The target is an Lrp/AsnC ligand binding domain-containing protein from Salibaculum, possibly a single domain of it: MKTCVFVQIRCRPGTTYRVADAIALKEIHSELYSTSGEWDLLMKLYVPEAADVGRYINENLLDIDGIERSLTTLTFKAF

The starting binder is a 125-residue nanobody: DVQLVESGGGLVNPGGSLRLSCAASGRTFSDSVFGWFRQAPGKEREFVVAILWGGATKDAVSLEGRFTISRDNAKNTVYLQINSLRPEDTAVYYCASVSFRGFGGFGREDFYDYWGQGTLVTVSS

The two are predicted to dock like this:
Amino acid sequence: MKTCVFVQIRCRPGTTYRVADAIALKEIHSELYSTSGEWDLLMKLYVPEAADVGRYINENLLDIDGIERSLTTLTFKAF
Amino acid sequence: DVQLVESGGGLVNPGGSLRLSCAASGRTFSDSVFGWFRQAPGKEREFVVAILWGGATKDAVSLEGRFTISRDNAKNTVYLQINSLRPEDTAVYYCASVSFRGFGGFGREDFYDYWGQGTLVTVSS
């Protein structure tokens, strides 16, 4: 069973499309959106059951230039 | 709606090069992913290459990098440069696009919402 996780991503000014490209090329997300407000992107993904969620997210985002910070939200139940 | 019109196909010799164009009209060009697909006689349509929102590209591994996609946002046009043409490259080439997709799958036909009618490339044997 995989864990559904949301990650909000803040990008340096001018980098959002390049960050979105980099995320899309990793093919780890199920959905990716640009958003208004203090966050620039919202990513939905499913983390493998055996993986540490925090490590999984960090390892996949670590090499993407342009990410200033991220916020990971775990989910428990979809209605 | 988005309309896509391919052009630039024709007859070419083996080893030659060809540049196809895909003129896009309608919705915002810069927010779209564009892809090129091709269909040889008697075969299923196959992925060639895509260009993403920020300009990054993804190509089909089997095509050995002979196909280069680019985009010109000022002209609302996508290009496919085909080098070192082989008879096996004979196919109808299709331009495809999607504007509002929150998931990946750039090599899948069902990822793209809009399709051109195609342009025929024939490589002589």

The site combines a helical face of the target (Y17, R18, A20, D21, A24, L25), loop residues E27 and H29, and a strand from S30 to Y33. Numbering is sequential along each chain, with no antibody scheme. All structures and outcomes here are computed, not measured. Every swap is in the binder, and each variant is built on and compared with the baseline, the best design so far.

The first variant pairs G55R in CDR2 with F106Y in CDR3. G55 hydrogen-bonds through its backbone to target D21, and F106 rests on target A24. What the pair does, basically, is leave predicted binding about as it was. R55 keeps the backbone bond, while Y106 touches target A24 and L25 and hydrogen-bonds to E27. The added contacts bring no clear benefit, and the baseline stays.

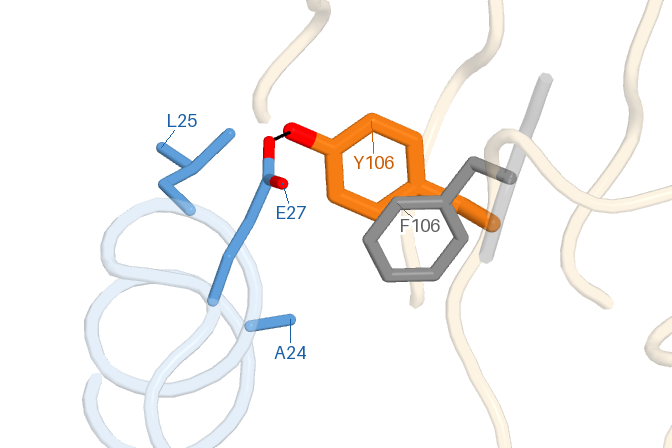
F106Y beside target A24, L25 and E27, with the old side chain gray, the new one orange and target residues blue. In every panel, a dashed line is a polar contact in that particular model; the text follows the consensus of the predictions, so the two can differ.

D31T and L52G come next. D31, in CDR1, hydrogen-bonds to target Y17, and L52, in CDR2, lies against target D21 and L25. Per the model, the pair probably lowers affinity sharply. No reliable pose emerges. Removing the leucine side chain may leave a hollow against the helix, though the two swaps cannot be judged separately.

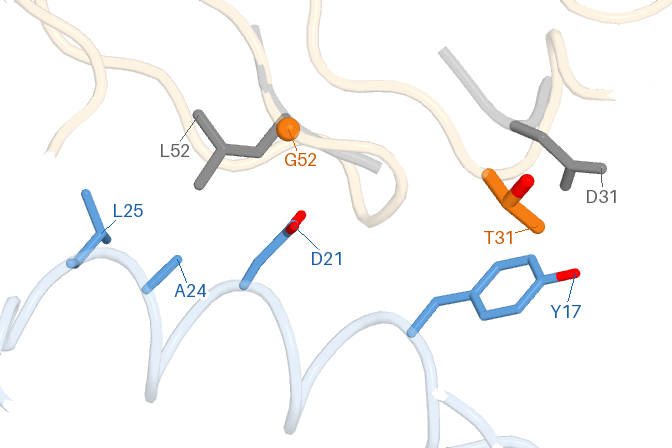
L52G and D31T with target Y17, D21, A24 and L25.

L52K with F106I changes the leucine over target D21 and L25 and the ring on target A24. Our model suggests that these swaps severely hinder recognition of the target. The binder cannot be placed with confidence. Burying a lysine's charge could be costly, as could losing the flat aromatic surface.

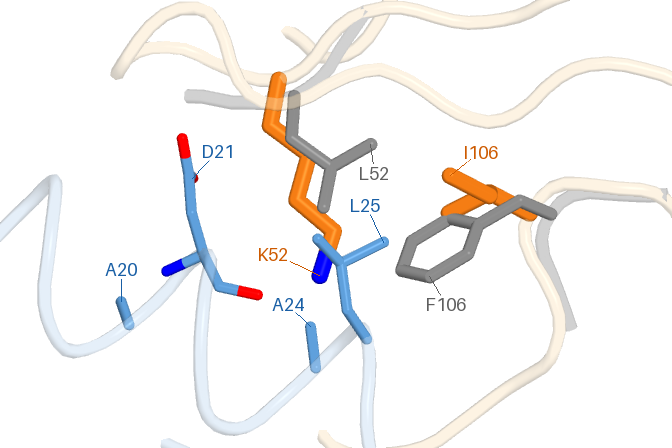
L52K and F106I, laid onto the earlier design's pose, with target A20, D21, A24 and L25.

G54N adds a side chain to a CDR2 glycine whose backbone bonds to target D21. Let's talk about its effect: it is predicted to hurt binding badly. There is no dependable pose to inspect, but asparagine may be too large or too polar for a spot so close to the helix.

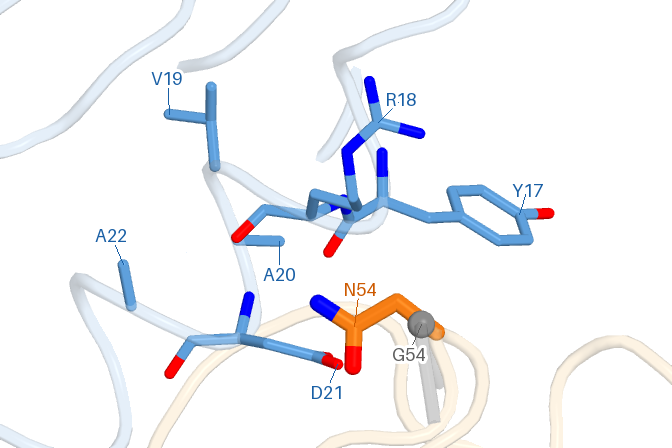
G54N, overlaid on the earlier pose, with target Y17 through A22.

Another variant combines S30N and G54L. The binder's S30, in CDR1, only grazes target Y17, while G54 has its backbone bond to target D21. What the combination does is greatly reduce predicted binding. The pose is again uncertain. Since asparagine at 54 is enough to do similar damage, crowding by leucine is plausible, although S30N may contribute.

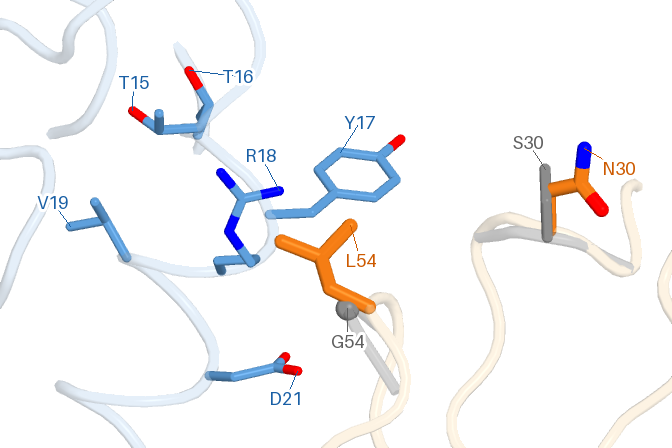
G54L and S30N, overlaid on the earlier pose, with target T15 through V19 and D21.

L52V shortens the side chain that meets target D21 and L25 while keeping it hydrophobic. Per the model, this swap probably lowers affinity a great deal. No convincing complex is predicted. Valine branches nearer the backbone and may not reach the surface that leucine covers.

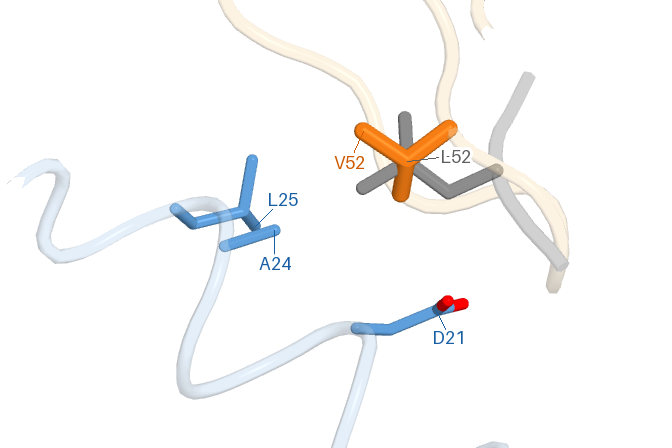
L52V with target D21, A24 and L25.

G104S changes a CDR3 glycine that just brushes target H29. Our model suggests that it enhances recognition of the target, and it joins the baseline. S104 sits against target H29, hydrogen-bonds to that residue's backbone, and pairs backbone to backbone with target S30. The binder's W53 loses contact with target A24. A small polar side chain probably helps fasten CDR3 to the start of the strand, where backbone groups are available as partners.

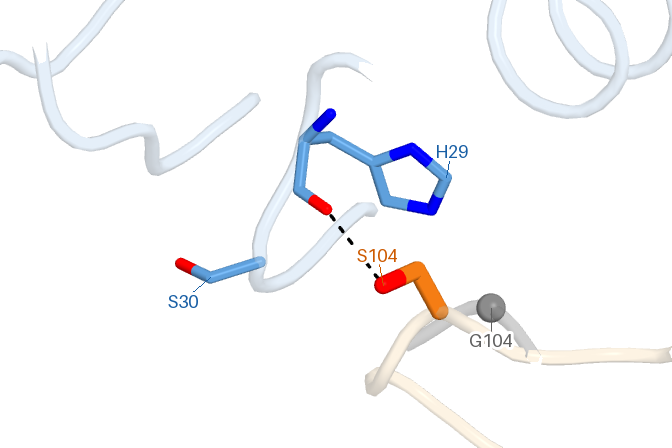
G104S with target H29 and S30.

G54S makes the same substitution in CDR2, at a glycine bonded through its backbone to target D21. As for predicted binding, this swap hurts it greatly. S54 keeps the bond and touches target Y17, R18 and D21, while the binder's K58 leaves target L25. These contacts do not readily explain so large a drop. The hydroxyl may be shielded from water without finding a good partner.

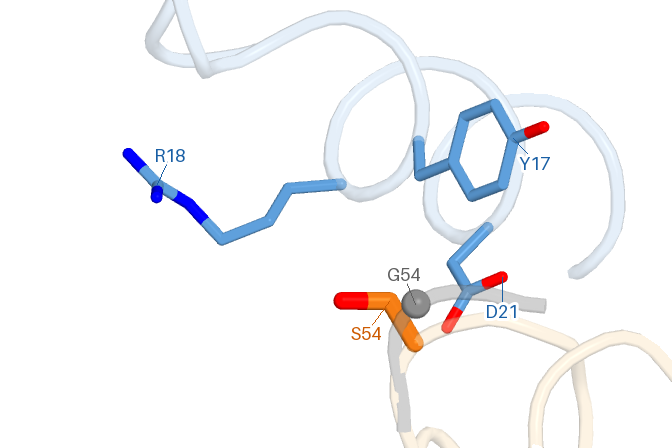
G54S with target Y17, R18 and D21.

S104G and F106L alter CDR3 together. S104 bonds to target H29 and S30, and F106 now covers target A24 and L25. In essence, the pair reduces predicted binding. G104 gives up the hydrogen bonds, and L106 finds no stable contact. Elsewhere, W53 gains target A20 and A24, K58 trades target L25 for a salt bridge to E27, and F103 loses target E31. Undoing the helpful serine could account for the decline, so the cost of F106L itself is unclear.

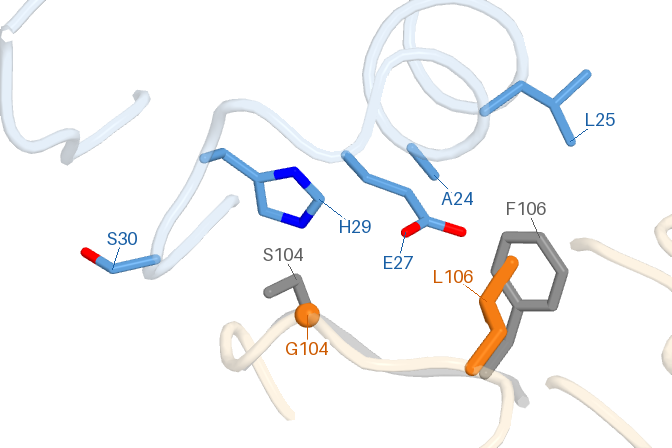
S104G and F106L with target A24, L25, E27, H29 and S30.

F103M replaces a CDR3 ring that leans on target E31. Per the model, it probably does not alter affinity appreciably, and the baseline keeps F103. M103 only skims target H29, S30 and E31, which suggests that the ring's contact contributes little.

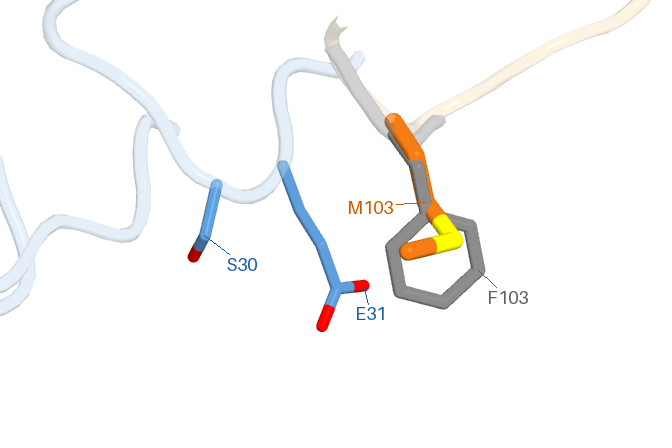
F103M with target S30 and E31.

D31H and G54A change the aspartate bonded to target Y17 and the glycine whose backbone bonds to target D21. Our model suggests that together they enhance recognition, and both are carried forward. H31 lies against target Y17, and A54 touches target Y17 and R18 while retaining the backbone bond. W53 also gains contact with target A20 and A24, and S104 settles against target S30.

A methyl group may fit at 54 where polar serine and the larger asparagine and leucine do not, and histidine offers a ring to the target's tyrosine. Neither swap is tested alone, so the credit belongs to the pair.

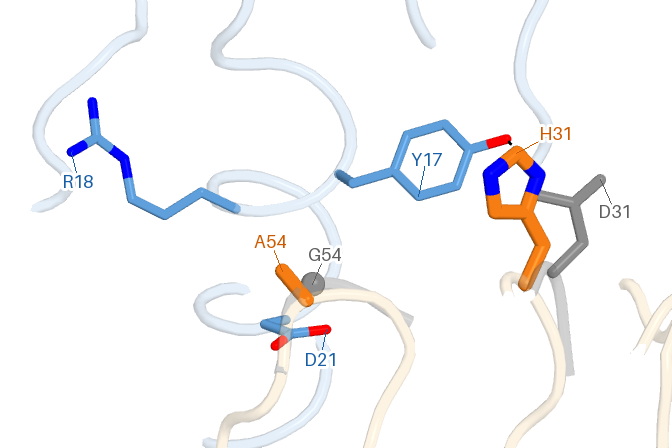
G54A and D31H with target Y17, R18 and D21.

W53N with F103G replaces two aromatics. W53, in CDR2, spans target Y17, A20 and A24 and bonds through its backbone to D21, while F103 touches target E31. In the prediction, this pair hurts binding severely. N53 keeps only the backbone bond, and the G103 backbone bonds to target H29. S104 loses its hold on target S30, and F106 shifts from target A24 to L25. Losing tryptophan's broad cover of the helix is a likely cause, but glycine at 103 may also unsettle CDR3.

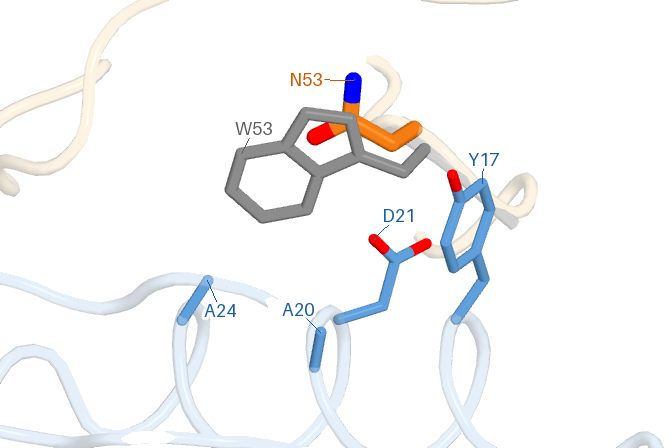
W53N with target Y17, A20, D21 and A24.

F100G removes a CDR3 side chain that has no lasting contact with the target. What it does, basically, is boost predicted binding, and it enters the baseline. G100 makes no steady contact either. W53 slips off target A20 and A24, and S104 sits less closely against target S30 while keeping its hydrogen bonds. The contacts do not explain the gain, though glycine might let the loop adopt a less strained shape.

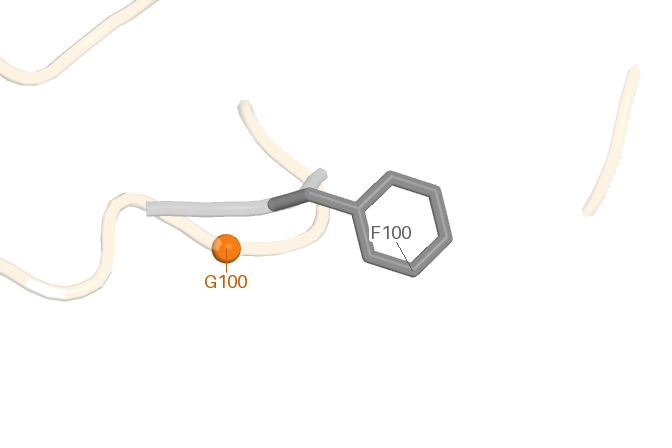
F100G, with no target residue near enough to be drawn.

S104F puts a ring in place of the serine bonded to target H29 and S30. Per the model, it probably lowers affinity for the target. F104 touches target A24, E27 and H29, but the hydrogen bonds disappear and F106 loses target A24. With both glycine and phenylalanine faring worse than serine, this position seems to favor compact hydrogen bonding.

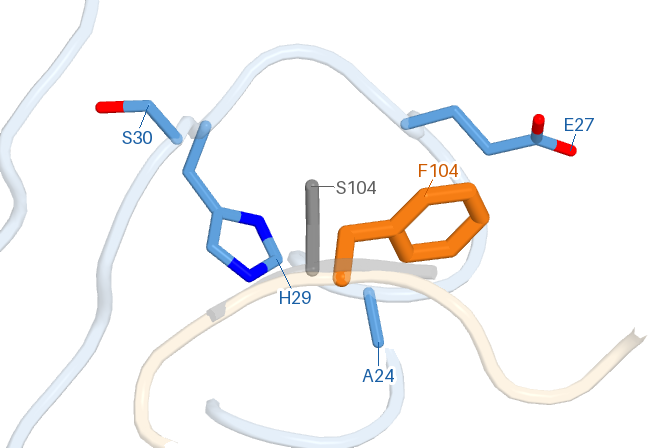
S104F with target A24, E27, H29 and S30.

L52K is next paired with G102M. L52 contacts target D21 and L25, and G102, in CDR3, makes a backbone-to-backbone bond with target L32. Our model suggests that the pair strongly hinders recognition. No trustworthy pose results. The other losses involving position 52 make lysine a suspect, leaving the effect of methionine at 102 unresolved.

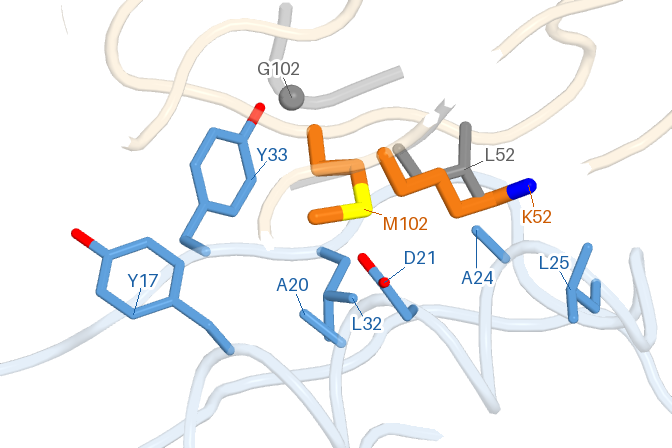
G102M and L52K, laid onto the earlier pose, with target Y17, A20, D21, A24, L25, L32 and Y33.

L52I keeps the size of the side chain on target D21 and L25 but moves its branch point. Turning to the result, it is expected to hurt binding greatly. I52 still touches both residues, while W53 gains target A20 and A54 closes onto target D21. The contacts alone do not account for the loss. Isoleucine, like valine, branches next to the backbone, which may spoil the fit or strain CDR2.

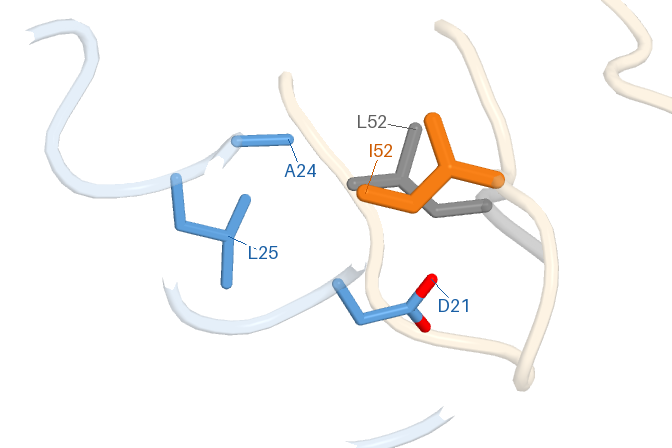
L52I with target D21, A24 and L25.

The best design carries D31H, G54A, F100G and G104S. Its predicted binding is far better than the starting nanobody's, and its interface is modelled with confidence.

Its sequence is: DVQLVESGGGLVNPGGSLRLSCAASGRTFSHSVFGWFRQAPGKEREFVVAILWAGATKDAVSLEGRFTISRDNAKNTVYLQINSLRPEDTAVYYCASVSGRGFSGFGREDFYDYWGQGTLVTVSS

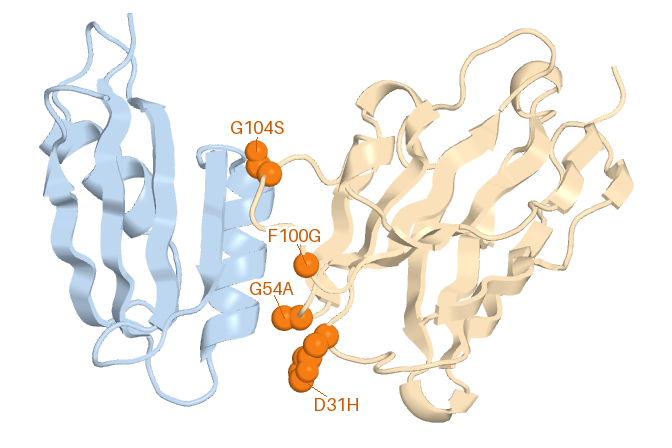
The final complex, with the target pale blue, the binder pale orange and the side chains that differ from the start as orange spheres.

The predictions favor a binder that holds the target's helix with CDR2 and the neighboring loop and strand with CDR3. On the helix, the backbone of binder residues 53 to 56 hydrogen-bonds to target D21, with L52, A56 and K58 against target L25. Position 52 favors leucine specifically, since even valine and isoleucine fare far worse. Around target Y17, the favored arrangement is tryptophan at 53, alanine at 54 and histidine at 31, although the evidence for each comes from paired swaps.

In CDR3, the predictions favor serine at 104 for its bonds to target H29 and S30, and glycine over phenylalanine at 100. They are consistent with keeping G102 paired with target L32 and an aromatic at 106 over target A24, while 103 accepts methionine as well as phenylalanine. They argue against replacing L52, putting anything polar or larger than alanine at 54, stripping the rings from 53 and 103 together, or trading the hydrogen bonds at 104 for bulk.